# Side-chain swaps in a nanobody against a TIGR04076 family protein

The target was a TIGR04076 family protein from unclassified Candidatus Bathyarchaeota.

Target sequence, possibly a single domain: MKSYKLIGKIVKVEGECVARHHIGEEFDLTLYSEKADKFPRTPNVCGFLYNAIFPYLVALQFGGVFSWEKDKDKFLAGCPDNYKVVIEIRRVRT

Starting nanobody, numbered sequentially along the chain: DVQLQESGGGLVQAGGSLRLSCAASGSVRSFLVMGWWRQAPGKEREFVARIDILGDTYLADSVKGRFTISIDSAENTLALQMNRLKPEDTAVYYCFAHGSGLYWGQGTQVTVSS

Co-folded model of the target and the binder:
Amino acid sequence: MKSYKLIGKIVKVEGECVARHHIGEEFDLTLYSEKADKFPRTPNVCGFLYNAIFPYLVALQFGGVFSWEKDKDKFLAGCPDNYKVVIEIRRVRT
Amino acid sequence: DVQLQESGGGLVQAGGSLRLSCAASGSVRSFLVMGWWRQAPGKEREFVARIDILGDTYLADSVKGRFTISIDSAENTLALQMNRLKPEDTAVYYCFAHGSGLYWGQGTQVTVSS
Repeated sequence: MKSYKLIGKIVKVEGECVARHHIGEEFDLTLYSEKADKFPRTPNVCGFLYNAIFPYLVALQFGGVFSWEKDKDKFLAGCPDNYKVVIEIRRVRT
Repeated sequence: DVQLQESGGGLVQAGGSLRLSCAASGSVRSFLVMGWWRQAPGKEREFVARIDILGDTYLADSVKGRFTISIDSAENTLALQMNRLKPEDTAVYYCFAHGSGLYWGQGTQVTVSS
């Protein structure tokens, strides 16, 4: 089974984010570390953002691809407030 | 509920141009990705082009250099400019959008005669 690290980077913030996210913030969004055999705790990310991106984290963590993307290891997701905060999730093979 | 409506399809001679448009029931800027897929008779639906919320574009190799994808903010539409059309571009072209889900238009026919 392939092992992946998921890294999120905030790439857009429109207006003010109540959770105070800013462009350039990076987070380790890895859901499962096969090498460490554990489920890491979530990083300090806005709960609404995390909830909205979680299904895509699952897809990416376990080998999913999005056929409309040039880079199969990158995916844009965003907060439920009309994507005022956009996060780029990058899949890195470990 | 998201609704997408394509327009601009038709019959064109090889070498010609067409411009497709896709209107959304909401703002075209409220999607993470918008783009185009196409399906020729008897073939699987294939990716054509997409533009993301950051303005970055990606086009399939078969259409690079001939097609351009853009957002028209004034008209609130997604556009596909298709130049130097070939008979193999003949297909139903579908607008798609990705955000809270994956949404499709009903398609518009493009026919390129030799």

All structures and outcomes here are computed predictions, with no affinity measurements behind them.

## Trial 1: S30Q + S100P

S30Q + S100P ranked about level with the parent sequence, the best design so far, and was not kept. In the binder's CDR1, glutamine only grazed target Y83, much as serine had. In CDR3, proline traded a backbone hydrogen bond to target Y83 for one to Y56, so neither serine side chain appeared essential.

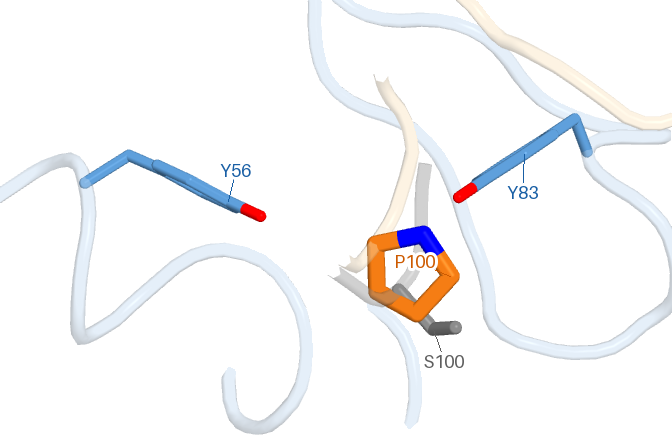
S100P near target Y56 and Y83, with the old side chain gray, the new one orange and target residues blue. Throughout, dashed lines are the polar contacts of just the one model drawn; the description keeps to bonds found in a majority of the models.

## Trial 2: Y58Q + H98W + S100W

Y58Q + H98W + S100W ranked lower, and no reliable complex emerged. The binder's Y58, in CDR2, had rested against target W68, E69 and K70, and its H98, in CDR3, against Y56, W68 and F75. Two tryptophans may have crowded CDR3, but losing the tyrosine ring could also have mattered.

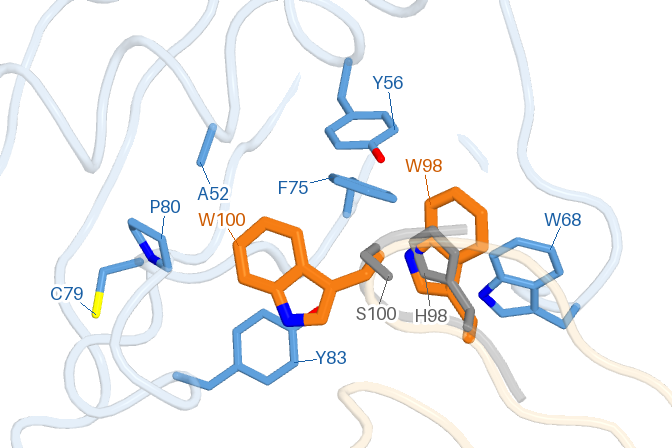
H98W and S100W among target Y56, W68, F75 and Y83.

## Trial 3: L32F + Y58T + S100D

With L32F + Y58T + S100D, the design ranked far lower and its placement became uncertain. Binder L32, in CDR1, had nestled against target A77 and Y83. A rigid phenylalanine might fit poorly there, although the smaller threonine or the charged aspartate could equally be responsible.

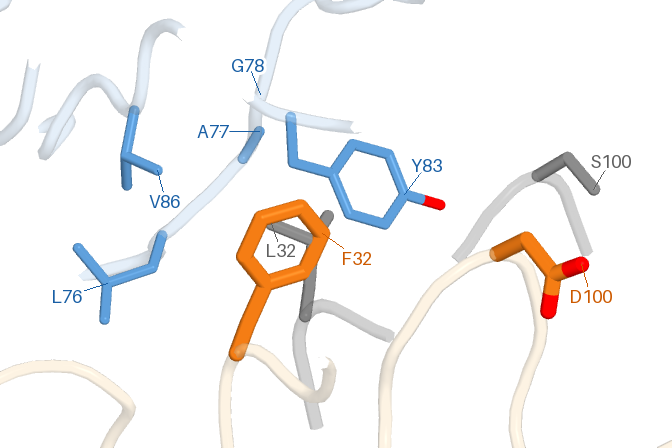
L32F and S100D near target L76, A77 and Y83.

## Trial 4: V33Y + R50F

V33Y + R50F ranked far lower, leaving no dependable binding geometry. Both original residues had touched target W68, and binder R50, in CDR2, also made a hydrogen bond to its backbone and a salt bridge with target E69. Phenylalanine could supply neither polar interaction, while tyrosine added bulk nearby.

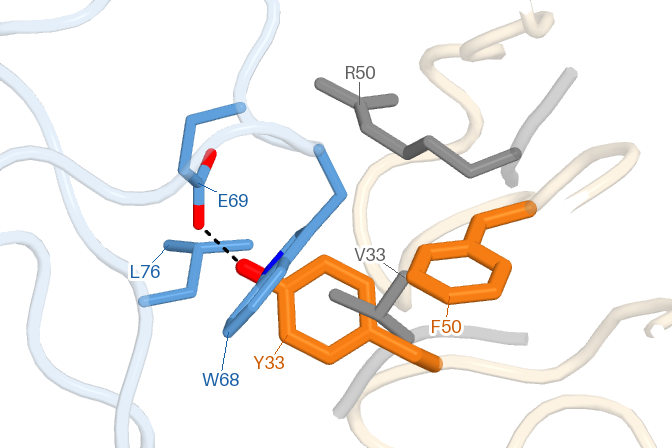
V33Y and R50F beside target W68, E69 and L76.

## Trial 5: L102P

L102P left the ranking essentially unchanged and was set aside. Proline preserved this CDR3 position's nonpolar contact with target W68. Binder W37 gained contact with W68, and H98 and S100 formed hydrogen bonds to target L76 and Y56, respectively. Meanwhile, binder V33 and F47 left W68, and L54 left L76, so gains and losses apparently balanced.

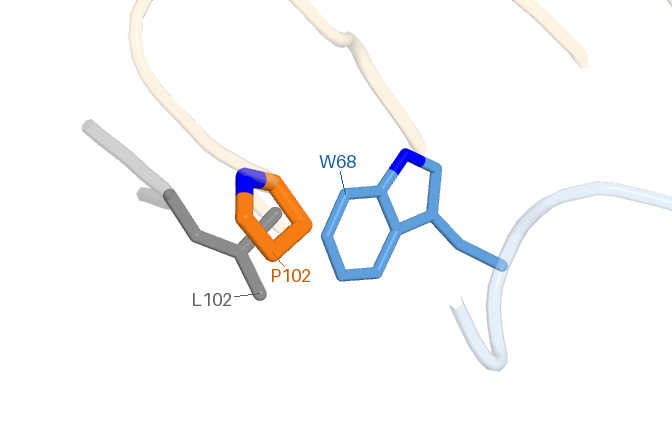
L102P against target W68.

## Trial 6: R50F + S100Y

The pair R50F + S100Y ranked far lower and could not be placed reliably. Binder R50's polar links to target W68 and E69 were again removed. Two large drops sharing R50F cast suspicion on that swap, though it was never tested alone.

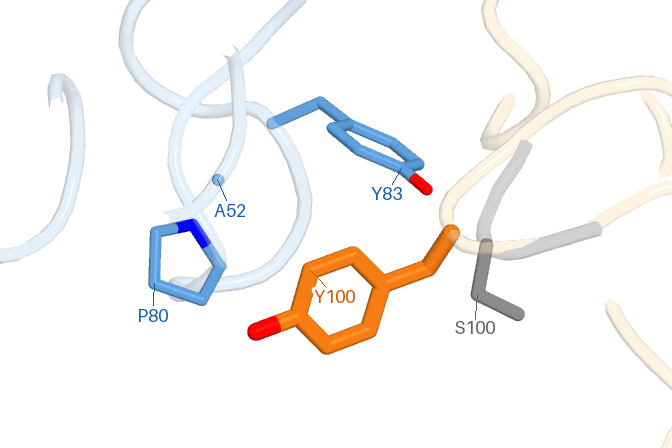
S100Y near target A52, P80 and Y83.

## Trial 7: L32Q + D52E + L54I

L32Q + D52E + L54I ranked far lower, with no trustworthy model of the complex. In the binder's CDR2, D52 had lain against target L76, and L54 against V11 and L76. A longer acid at 52, or a polar glutamine facing target A77 and Y83, may have disturbed this largely nonpolar surface.

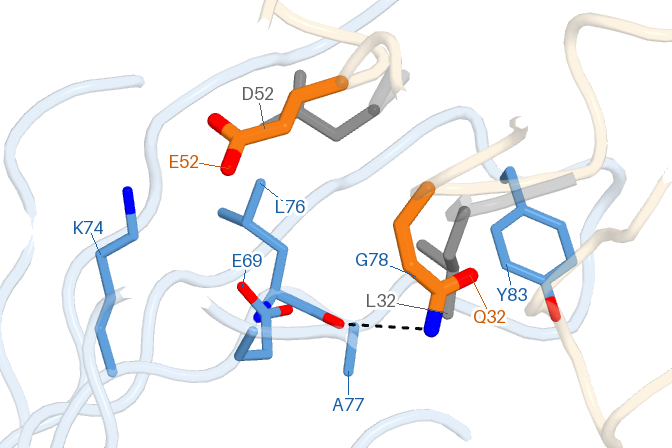
L32Q and D52E near target L76, A77 and Y83.

## Trial 8: S30T + S100I

S30T + S100I ranked lower, and its position on the target was unclear. Binder S30 had only brushed target N82 and Y83, while S100 bonded to Y83 through the backbone. Both replacements branch near the backbone and might restrict the loops, but the contacts offered no clear explanation.

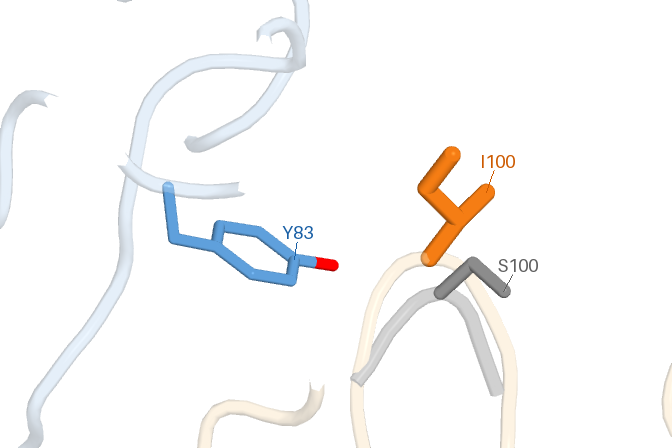
S100I beside target Y83.

## Trial 9: L54D + L102G

A far lower rank followed L54D + L102G, with no convincing complex. Aspartate put a charge where binder L54 had met target V11 and L76, and glycine removed the side chain that had touched target W68. Either loss of hydrophobic contact could have been costly.

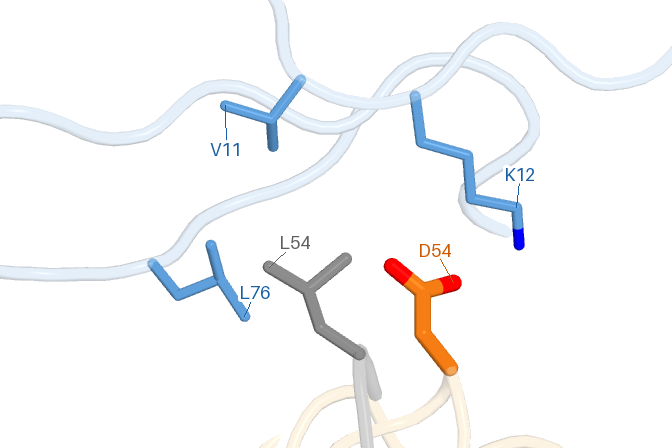
L54D near target V11, K12 and L76.

## Trial 10: L102K

On its own, L102K ranked lower and gave no reliable placement. Leucine and proline had both suited the contact with target W68, suggesting that this binder position preferred a nonpolar side chain to a long, charged one.

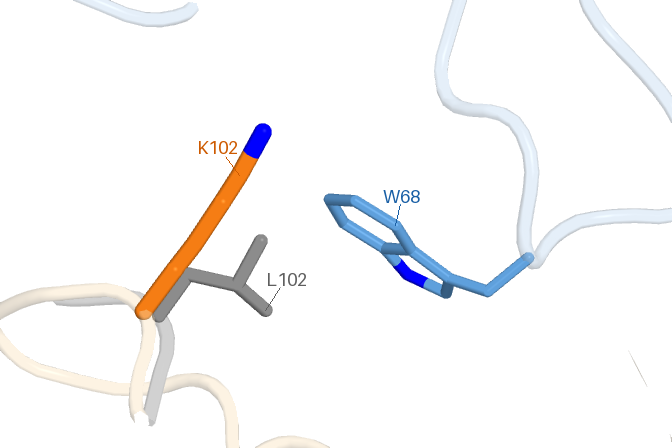
L102K beside target W68.

## Trial 11: Y58V + F96R + G99E

Y58V + F96R + G99E ranked far lower, leaving the binding geometry unresolved. The swaps removed two binder rings from target W68 and replaced a flexible glycine whose backbone had bonded to target Y56. Stripping aromatic contact while adding charges to CDR3 was a plausible cause.

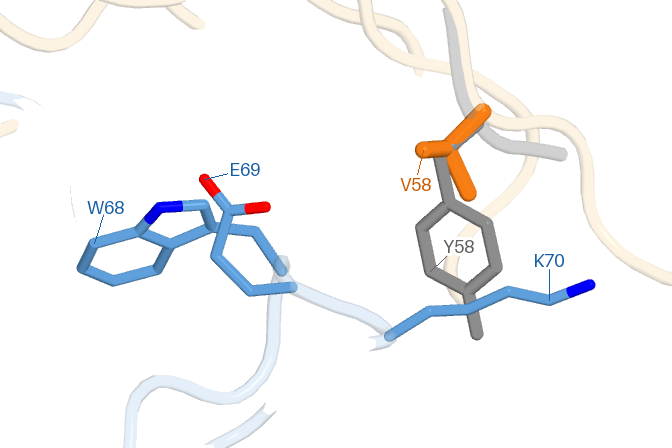
Y58V near target W68, E69 and K70.

## Trial 12: L54I + H98R + L102P

L54I + H98R + L102P ranked higher and became the parent sequence. Binder R98 gave up histidine's contacts with target Y56 and W68 but kept F75, adding a salt bridge to E69 and a hydrogen bond to the L76 backbone. Binder I54 retained target V11 but not L76, and P102 stayed on W68.

In the binder's framework, W37 shifted from target S67 to W68, and F47 from W68 to K70. Binder V33 left W68, and S100 bonded to target Y56. Arginine's long reach and positive charge offered an appealing explanation, but the gain belonged to the combination.

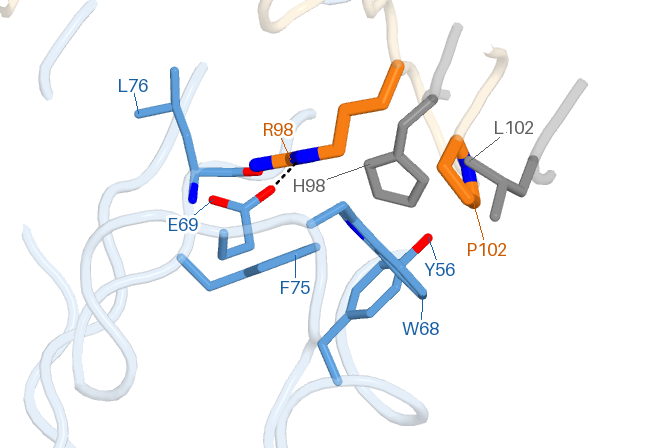
H98R and L102P among target W68, E69, F75 and L76.

## Trial 13: S30Y + G99W

Against the new parent sequence, S30Y + G99W ranked lower. Binder Y30 reached target N82, and W99 pressed on Y83, which glycine had only grazed. However, binder I53 lost Y83 and S100 lost its hydrogen bond to target Y56. The large rings seemingly displaced more useful interactions.

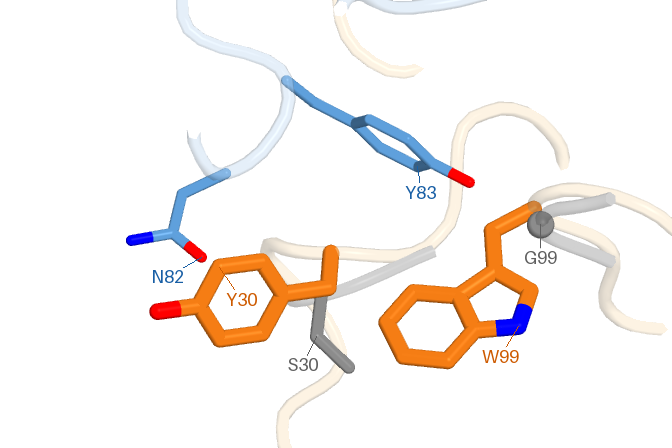
S30Y and G99W beside target N82 and Y83.

## Trial 14: R98Y + G99A

R98Y + G99A ranked lower. Binder Y98 touched target W68 and F75 and hydrogen-bonded to Y56, while binder A99 and Y58 gained target Y83 and K70, respectively. These additions apparently could not replace arginine's links to target E69 and the L76 backbone, although losing glycine's flexibility may also have counted.

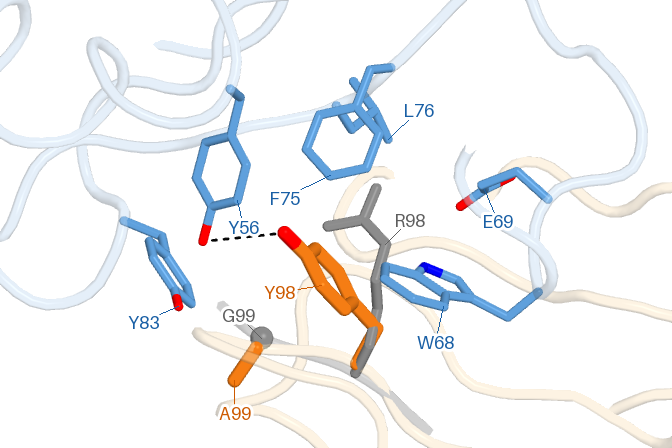
R98Y and G99A among target Y56, W68, E69, F75 and Y83.

## Trial 15: D56R

The single swap D56R ranked higher and was carried forward. The binder's aspartate, in CDR2, had made no lasting contact, whereas arginine formed a salt bridge with E88 on a target strand. A longer side chain of opposite charge probably turned an idle position into a useful one.

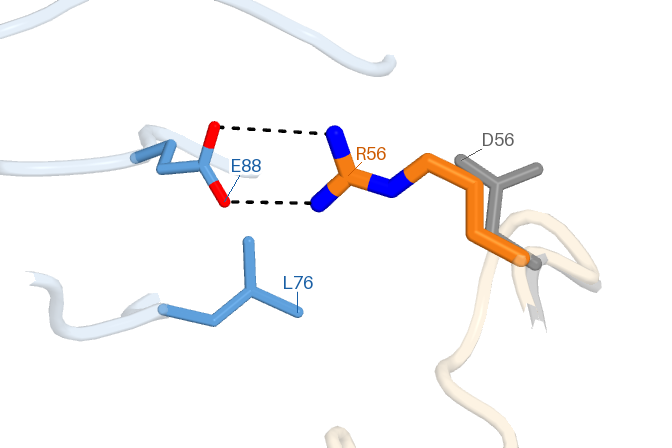
D56R near target L76 and E88.

## Trial 16: S100H

S100H made little difference to the rank and was not retained. In place of serine's backbone hydrogen bond to target Y56, histidine touched target A52, Y56, A77 and Y83 and made backbone-mediated hydrogen bonds with G78 and Y83. Why this richer network brought no benefit was unclear.

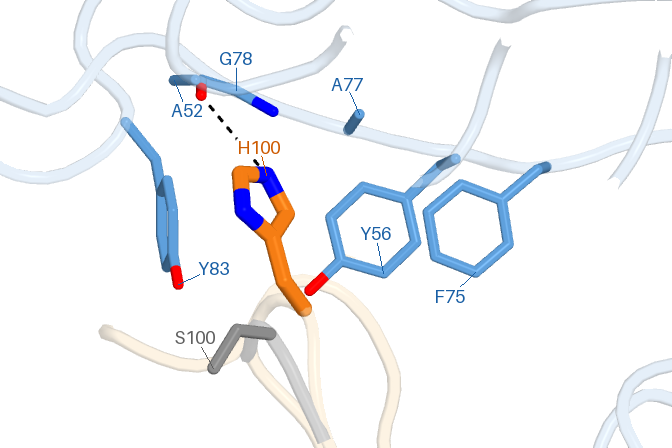
S100H among target A52, Y56, A77, G78 and Y83.

## Trial 17: D52Y

D52Y alone ranked far lower, and the complex could no longer be modelled with confidence. The binder's short aspartate had sat against target L76. Together with the earlier drop involving D52E, this suggested little room for a larger side chain.

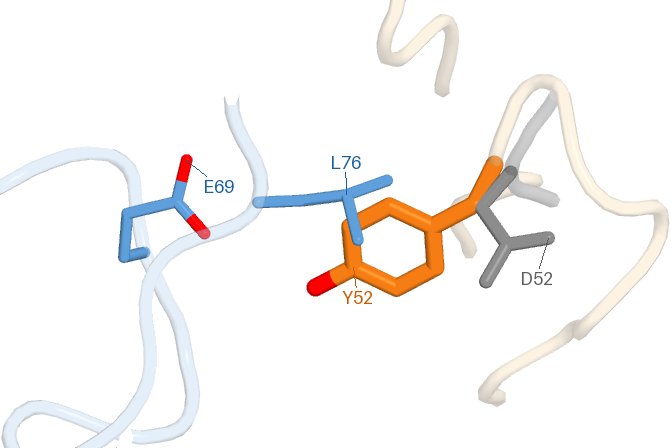
D52Y near target E69 and L76.

## Trial 18: R50H + Y58E

R50H + Y58E ranked higher and was kept. Binder E58 preserved tyrosine's contact with target K70 and added a salt bridge, which glutamine, threonine and valine could not have made. Binder R50 by now had no persistent target contact, so it probably cost little to replace, and histidine just grazed K70. The new charge pair may explain the gain, but neither swap was isolated.

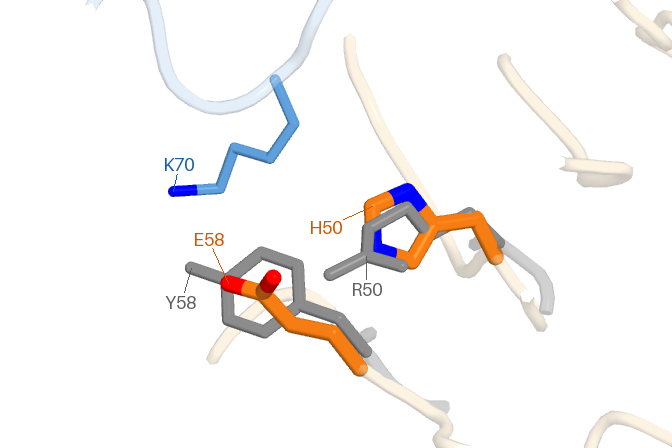
R50H and Y58E beside target K70.

## The final design

The best design carried R50H + L54I + D56R + Y58E + H98R + L102P. It ranked far higher than the starting nanobody, with moderate confidence in its predicted interface.

Final sequence: DVQLQESGGGLVQAGGSLRLSCAASGSVRSFLVMGWWRQAPGKEREFVAHIDIIGRTELADSVKGRFTISIDSAENTLALQMNRLKPEDTAVYYCFARGSGPYWGQGTQVTVSS

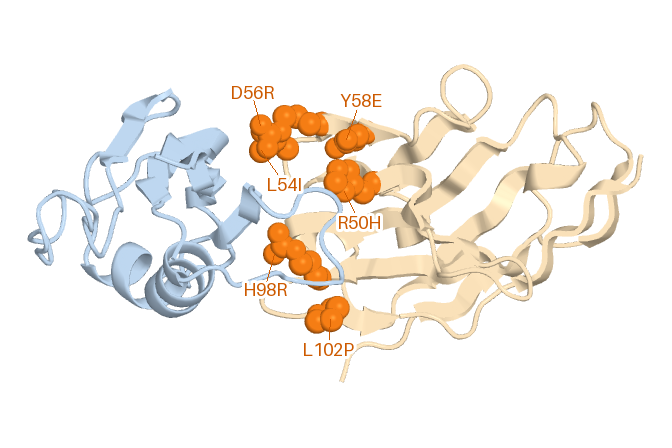
The final complex, with the target pale blue, the binder pale orange and side chains that differ from the start as orange spheres.

## What this target wants from a binder

The predictions favored a nonpolar core. Binder W37, F96 and proline or leucine at 102 covered target W68. Binder L32 and I53 met target Y83 and V86, and leucine or isoleucine at 54 met V11. Binder 52, against target L76, fared best as a short aspartate.

They also favored complementary charges: arginine at binder 98 for target E69, arginine at 56 for E88, and glutamate at 58 for K70. Only D56R was shown to help on its own.

The clearest swaps to avoid were D52Y and L102K. Evidence from combined swaps also argued against phenylalanine at binder 50, charge at 54 or 96, and replacing G99. Extra contacts around target Y83 brought no predicted advantage.